# Designing a minibinder against a zinc resistance-associated protein

The target was the zinc resistance-associated protein from Burkholderiales.

Target sequence: MNFFRRWHAHHEFRHHFGDGHHGHHFSRHADGFAHLLLARVGARLDLDDAQRRRFAAWVEQVQQQRDALTALARAPQLAALVAGEQFQREQAQQLLHARLDAMRAAGPDVIDAFAEFFDSLDDEQRQAMRFMTQRSGAAGASQSAGQNGPRHAPTAAD

Starting binder: GGGGLSAEEIIELALEAFLTTLAMVEAGDENAPETYDESMDEIKEKAPDDLKPRVESIRFMQELFLMIFAPPD

A model of the two together, with the target as the first chain:
């Protein structure tokens, strides 16, 4: 009995019954990149299940805001703005204000979701998070920082 | 590889993977996330062990950017 053969048969069964829409791809760009990010951060920070759920909740909030902006950019209402002989300034303002109002209303939830995730991290996880967000890979310098610090600490040199 | 990739080569290859991925997204190629992930896995495999964390940091930043700014098609 081969475990890998059973595993592949299970996946084929799921695809066969779960995909009645021939030619449809399961991966949308935004969902695919979000999945990669979730897996990367979860593994890198060694997140537990609760931390993973908090991070995923924040990712979902960010995706909702991006989807709203993308929908605006592709909305038929934008095509209507330029369909005539004059630009529809009042409709353009209404579309813009509606998107800004929605973003303003969602702002606290986006910030709170990230805060709940970040505040759930321990010191080592926070340091790993800071390392991942550093530009140009300068994080490697942290190993040499302790060689000169104690004698000339800026605040304790008295 | 006997020498492995240098830090500059890693940055250049990761940028190339990123720009290729953006071109795939613009073309509506739904395989863009998988192709990006495979490209970065290859870069990490070729990177020296002491530079693999740098590859992972670049992946995080690029994946975050792609999630935020790559449109769904």
């Amino acid at each position: 009995m081969n475990f890998f053969r059973r595993w592949h048969a299970h996946h084929e069964f799921r695809h066969h019954f779960g995909d009645g829409h021939h030619g449809h791809h399961f991966s949308r760009h935004a969902d695919g990149f979000a999945h990669l990010l979730l897996a990367r951060v979860g593994a890198r920070l060694d997140l537990d299940d609760a931390q993973r759920r908090r991070f995923a909740a924040w990712v979902e909030q960010v995706q909702q805001q991006r989807d709203a902006l993308t929908a605006l950019a592709r909305a038929p209402q934008l095509a209507a703005l330029v369909a005539g002989e004059q630009f529809q300034r009042e409709q353009a303002q209404q579309l813009l204000h509606a998107r800004l109002d929605a973003m303003r209303a969602a702002g606290p939830d986006v910030i709170d979701a990230f805060a709940e995730f970040f505040d759930s991290l321990d010191d080592e996880q926070r340091q790993a998070m800071r390392f991942m967000t550093q530009r140009s890979g300068a994080a490697g310098a942290s190993q040499s920082a302790g060689q000169n610090g104690p004698r000339h600490a800026p605040t304790a040199a008295d | 590889g006997g020498g492995g990739l240098s830090a500059e080569e890693i940055i250049e290859l990761a940028l190339e993977a990123f720009l290729t991925t953006l071109a795939m997204v613009e073309a509506g190629d739904e395989n863009a996330p998988e192709t990006y992930d495979e490209s970065m896995d290859e870069i990490k495999e070729k990177a020296p062990d002491d530079l693999k964390p740098r590859v992972e940091s670049i992946r995080f930043m690029q994946e975050l950017f792609l999630m935020i700014f790559a449109p769904p098609d």

All structures and binding effects described here came from computation rather than measurement.

1. The first variant changed the binder from E to L at position 56, E to V at 63, I to L at 68 and P to I at 72. Computed binding went down. In the starting baseline, binder E56 and E63 both formed salt bridges with target R40, which hydrophobic side chains cannot do. That was a plausible cost, but the variant had no reliable pose to confirm it.

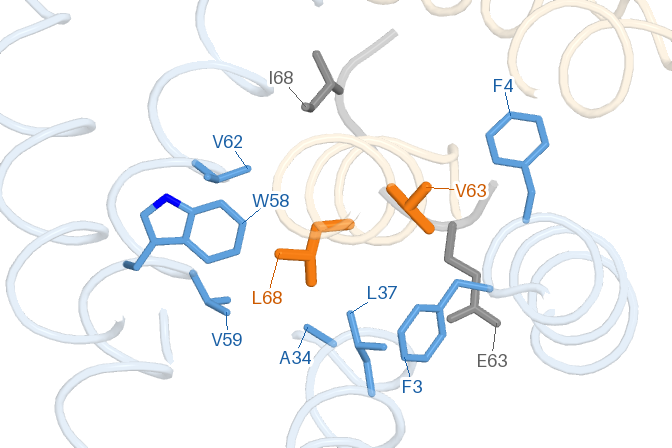
E to V at 63 and I to L at 68, with old side chains gray, new ones orange and target residues, including L37, W58 and V62, blue. Dashes in these pictures mark polar contacts in a single prediction; the text follows the consensus of the predictions, so the two can differ.

2. Substituting D to N at position 29, Y to R at 36 and R to E at 54 was predicted to be damaging. Binder D29 had made a backbone hydrogen bond with target H29, while Y36 and R54 only grazed the target. The new contacts were uncertain, though arginine at 36 may have been ill suited to the target's hydrophobic F33 and L36.

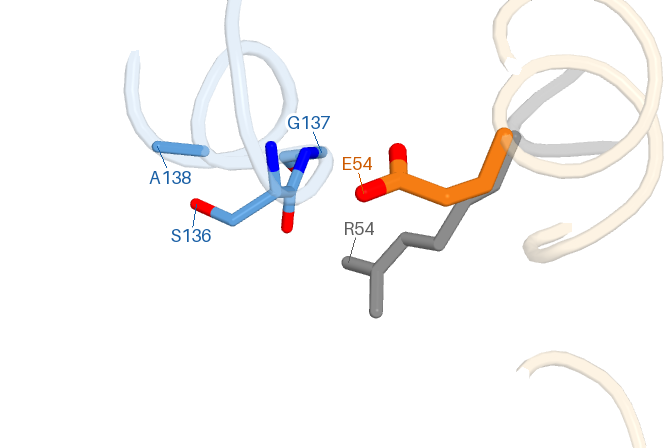
R to E at 54, overlaid on the baseline pose near target S136, G137 and A138.

3. With I to R at position 68 alone, the variant was expected to be a weaker binder. The isoleucine had rested against target V62. The arginine variant could not be placed with confidence, so the contacts left the decline unexplained.

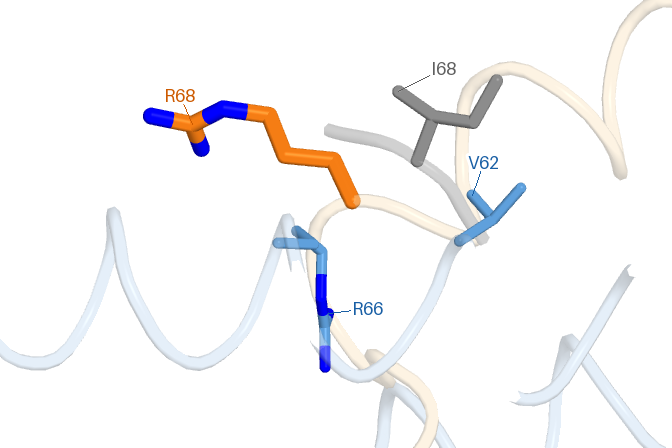
I to R at 68, overlaid on the baseline pose beside target V62 and R66.

4. Combining L to Q at position 15, P to V at 33 and I to R at 68 was predicted to be advantageous, and this became the baseline. Binder V33 kept proline's contacts with target H29, G32 and F33 and added L36. In a shifted pose, binder R68 lay against target V62 and made a backbone hydrogen bond with R66; position 15 had no steady contact before or after. Since R68 had hurt alone, improved packing by valine was a plausible, though unisolated, explanation.

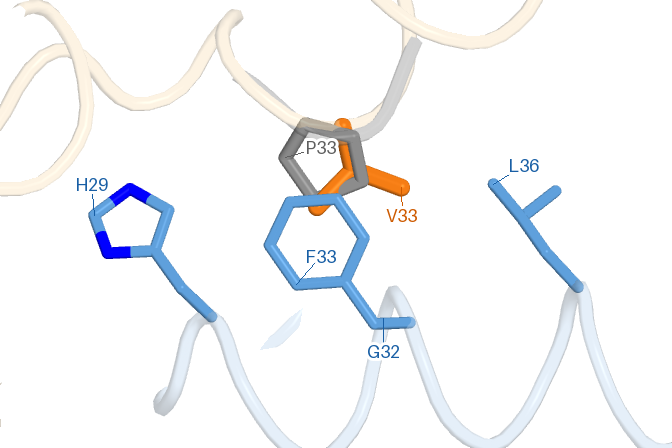
P to V at 33 among target H29, G32, F33 and L36, with the old binder overlaid on the new pose.

5. After D to K at position 37, R to L at 54 and R to F at 59, computed binding went down sharply. Binder D37 had formed a salt bridge with target R40, R59 had sat against that same positive side chain, and R54 had been peripheral. No dependable pose emerged to show which change mattered.

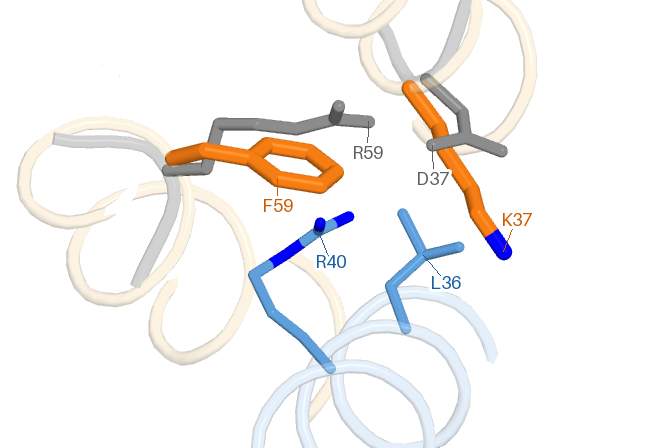
D to K at 37 and R to F at 59, overlaid on the baseline pose near target L36 and R40.

6. A single substitution, A to M at position 23, was predicted to be severely damaging. This alanine in the binder's first helix had no steady target contact, and the variant's placement was uncertain. The larger methionine may have disturbed the binder's own fold.

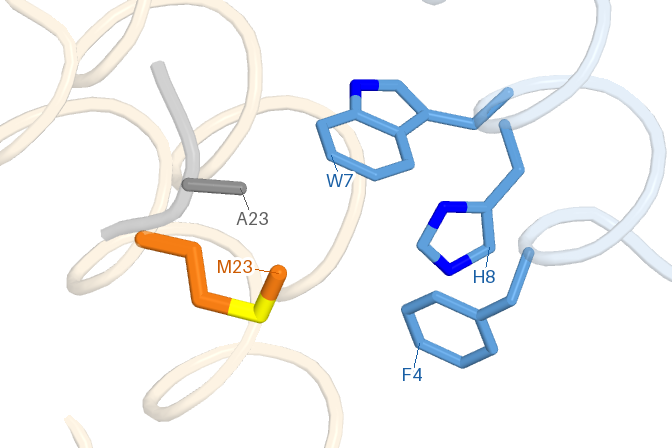
A to M at 23, with target F4, W7 and H8.

7. The variant with E to D at position 56, E to A at 63 and F to H at 65 was expected to be a much weaker binder. Both glutamates had paired with target R40, while binder F65 had no steady contact. Alanine would forfeit E63's charge and much of its packing against target L36 and L37, a likely cost, although no reliable pose was available.

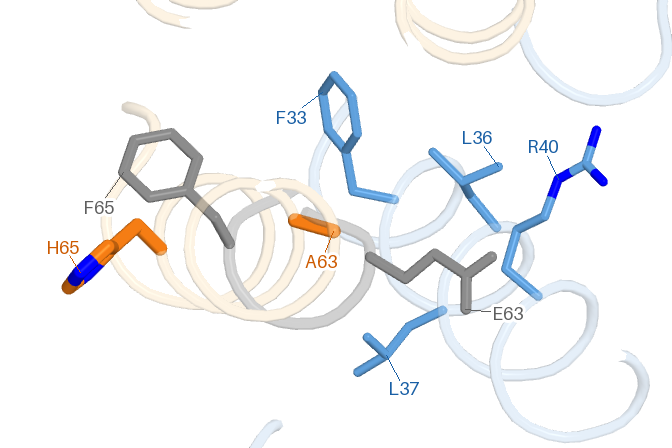
E to A at 63 and F to H at 65, with target F33, L36, L37 and R40.

8. Next came D to K at position 37, K to Y at 44, E to D at 56 and M to H at 61. Computed binding went up, and all four entered the baseline. Positions 37 and 56 lost their salt bridges to target R40, but the pose shifted and binder D41 formed one instead. Binder D56 now paired with target R44, and Y44 leaned on that arginine too. Where methionine had only brushed target T133, histidine packed against it and hydrogen-bonded to its backbone. Together, these contacts probably outweighed the losses.

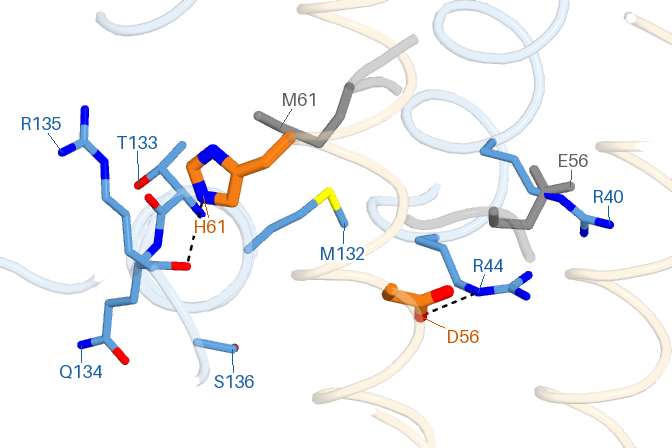
M to H at 61 and E to D at 56, with target residues including R40, R44 and T133.

9. Changing A to E at position 70 sent computed binding far down. This binder loop residue had nestled against target A30. The new pose was unresolved, but a longer, charged side chain presumably fitted that small nonpolar contact poorly.

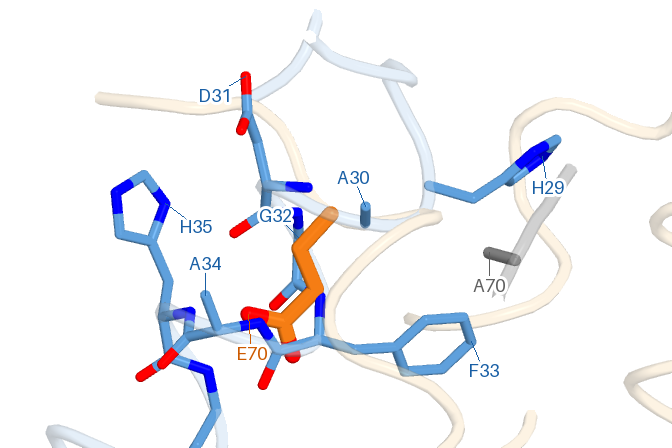
A to E at 70, overlaid on the baseline pose beside target H29 through L36.

10. Together, V to L at position 33, L to N at 66 and A to T at 70 were predicted to be highly damaging. Binder V33 and L66 had both touched target F33, and A70 had touched target A30. Extra bulk or polarity may have spoiled this hydrophobic fit, though the new contacts could not be established.

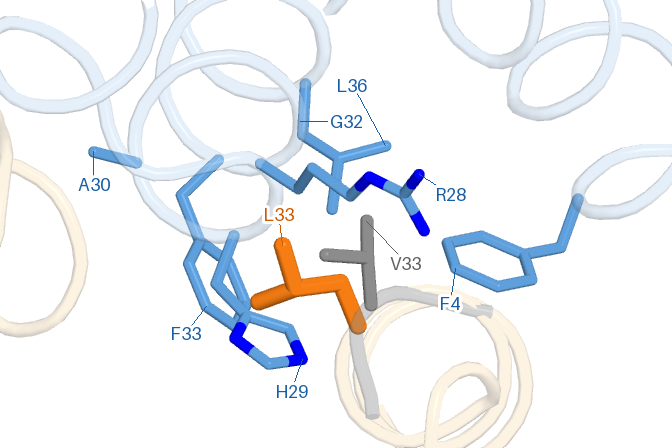
V to L at 33, overlaid on the baseline pose near target H29, G32, F33 and L36.

11. With Y to W at position 36, P to W at 53, D to E at 56 and E to V at 63, computed binding dropped steeply. The original residues had contacted target F33, F131, R44 and the L36/L37 pair, respectively. Two bulky tryptophans might have crowded the interface, but without a trustworthy pose the cause stayed open.

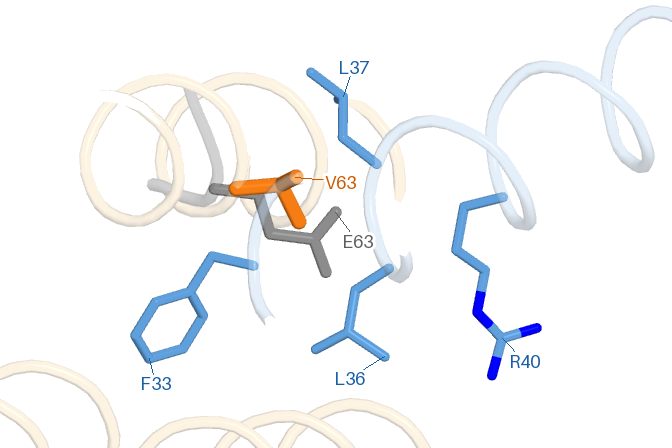
E to V at 63, overlaid on the baseline pose near target F33, L36, L37 and R40.

12. On its own, R to F at position 59 was predicted to be advantageous and was carried into the baseline. Arginine had put a positive charge near target R40, whereas phenylalanine packed against it. As the pose adjusted, binder D56 and E63 gained salt bridges to R40 while D41 lost its own. Relief of charge repulsion likely helped. The same substitution had been part of variant 5, showing how a combination can hide a useful change.

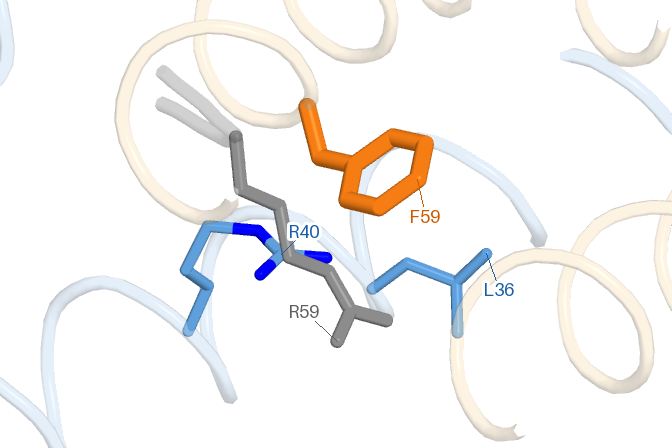
R to F at 59, beside target L36 and R40.

13. Introducing D to K at position 29, Y to L at 44 and E to R at 63 was expected to give a far weaker binder. In the baseline, D29 and Y44 had hydrogen-bonded with target H29 and R44, and E63 had paired with target R40. The variant's pose was uncertain, but reversing the charge at 63 could have turned attraction into repulsion.

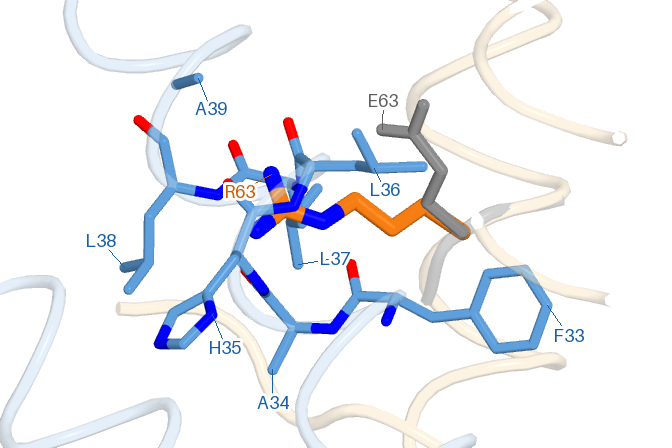
E to R at 63, overlaid on the baseline pose along target F33 through A39.

14. For A to V at position 27, E to Q at 30 and F to Y at 59, computed binding went down a long way. The first two positions had little target contact before or after. Tyrosine added a hydrogen bond to target R40, but the pose moved and the binder lost D56's salt bridge to R40, Y36's packing against L36 and H61's hydrogen bond to R135. The new bond apparently did not compensate.

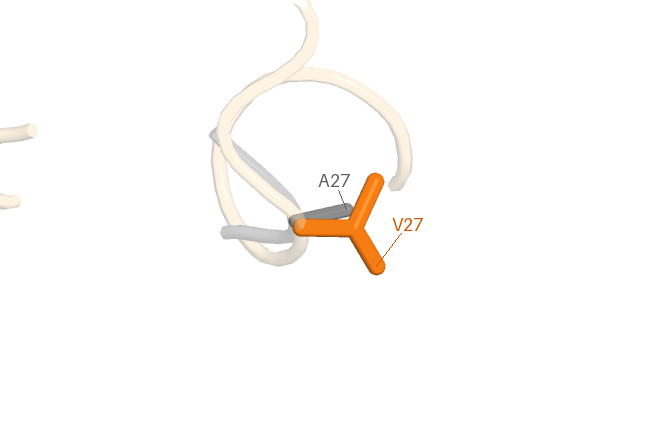
A to V at 27, with the old binder overlaid on the new pose and no target residue close enough to draw.

15. The combination of E to M at position 26, P to E at 53, F to Y at 69 and D to K at 73 was predicted to be very damaging. Position 53 traded packing against target F131 for a salt bridge with R44, and binder K73 reached target S27; positions 26 and 69 remained marginal. The shifted binder also lost hydrogen bonds to target R135 and Q63, along with A70's contact with target F26, perhaps outweighing the gains.

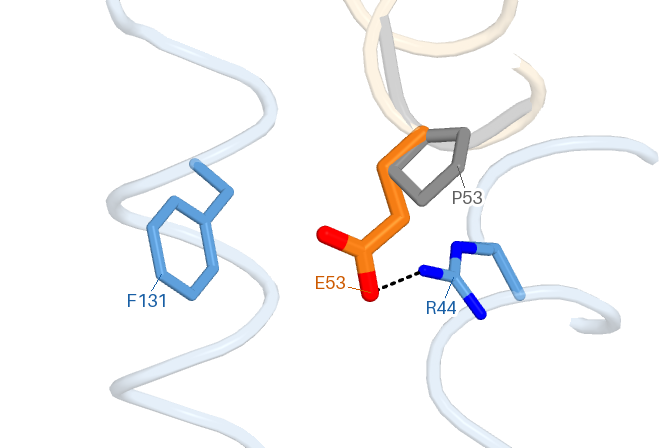
P to E at 53 near target R44 and F131, with the old binder overlaid on the new pose.

16. Substituting L to V at position 66 lowered computed binding. Valine still touched target F33, but the pose changed and binder V25 and M67 lost contact with that ring. Despite new contacts elsewhere, leucine's extra reach seemed to support the whole cluster around F33.

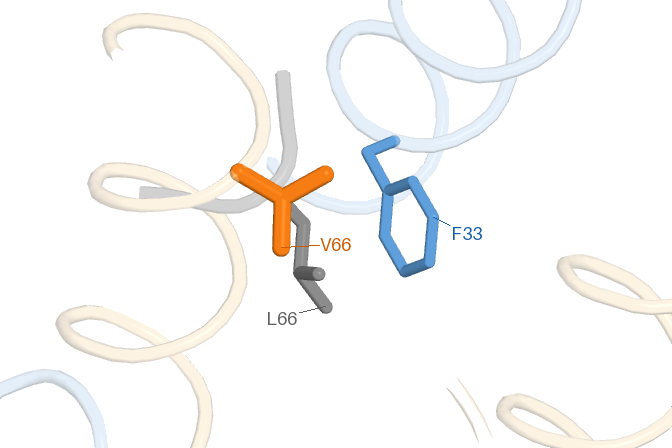
L to V at 66 beside target F33, with the old binder overlaid on the new pose.

17. A variant carrying D to E at position 29, A to E at 32 and P to F at 71 was expected to be a weaker binder. Position 29 lost its backbone hydrogen bond with target H29, although binder E32 now hydrogen-bonded to H29 and touched target F33. Position 71 let go of target F26, and binder V25 and V33 lost contacts with target F33 and H29, respectively. That lost packing may have been decisive.

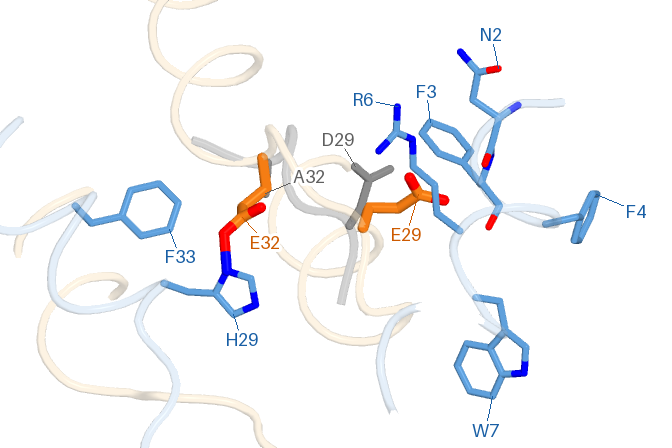
D to E at 29 and A to E at 32, with target residues including H29 and F33 and the old binder overlaid on the new pose.

18. With F to L at position 59, F to M at 60 and E to Y at 63, computed binding went down. Binder L59 and Y63 reached additional hydrophobic residues, but position 63 lost its salt bridge to target R40 and position 60 no longer touched target V41. Binder Y44 and D56 also stopped packing against target R44. The added hydrophobic contact apparently could not replace these interactions.

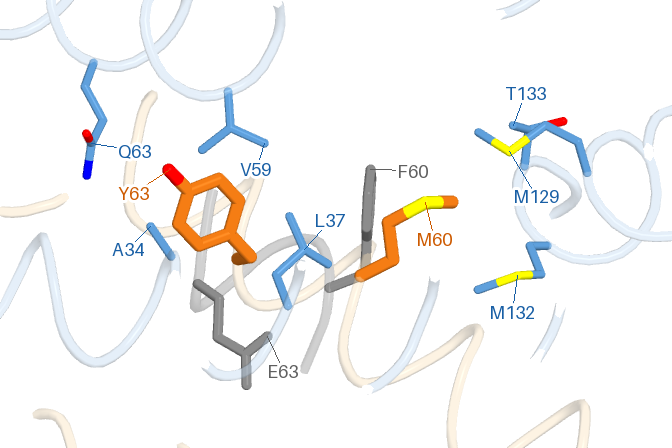
F to M at 60 and E to Y at 63, with target residues including A34, L37, V59, M129 and M132.

The best design overall was variant 12, which also carried the substitutions from variants 4 and 8. It was expected to be a much stronger binder than the start, and its interface was modelled with confidence.

Final binder: GGGGLSAEEIIELAQEAFLTTLAMVEAGDENAVETYKESMDEIYEKAPDDLKPRVDSIFFHQELFLMRFAPPD

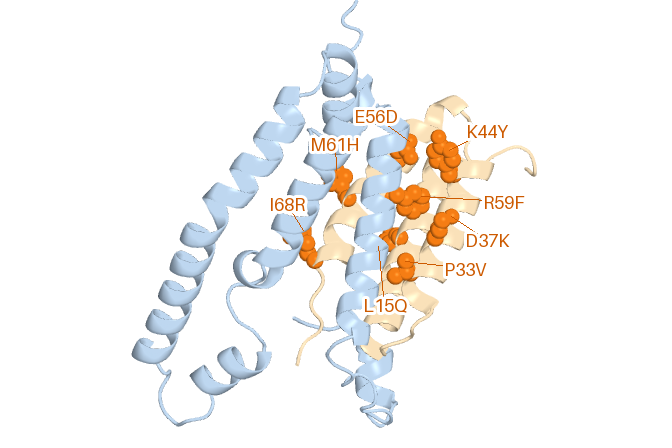
The final complex, with the target pale blue, the binder pale orange and side chains that differ from the start as orange spheres.

The predictions favored a binder that surrounded target F33 with largely nonpolar packing from T21, V25, V33, Y36, L66 and M67. They also favored keeping the binder's aromatic F60 against target L37, V41, M129 and M132, and P53 against target F131. Nearby, the binder's polar S57 and H61 hydrogen-bonded to the target backbone from M132 to Q134. Around target R40 and R44, the preferred arrangement combined acidic binder residues, D56 and E63, with aromatic ones, Y44 and F59.

The predictions disfavored positive charge at binder position 59, a shorter side chain at 66, and replacing the small alanines with methionine at 23 or glutamate at 70. Every variant that replaced E63 also fared worse, though always alongside other substitutions, so the predictions favored leaving that glutamate in place.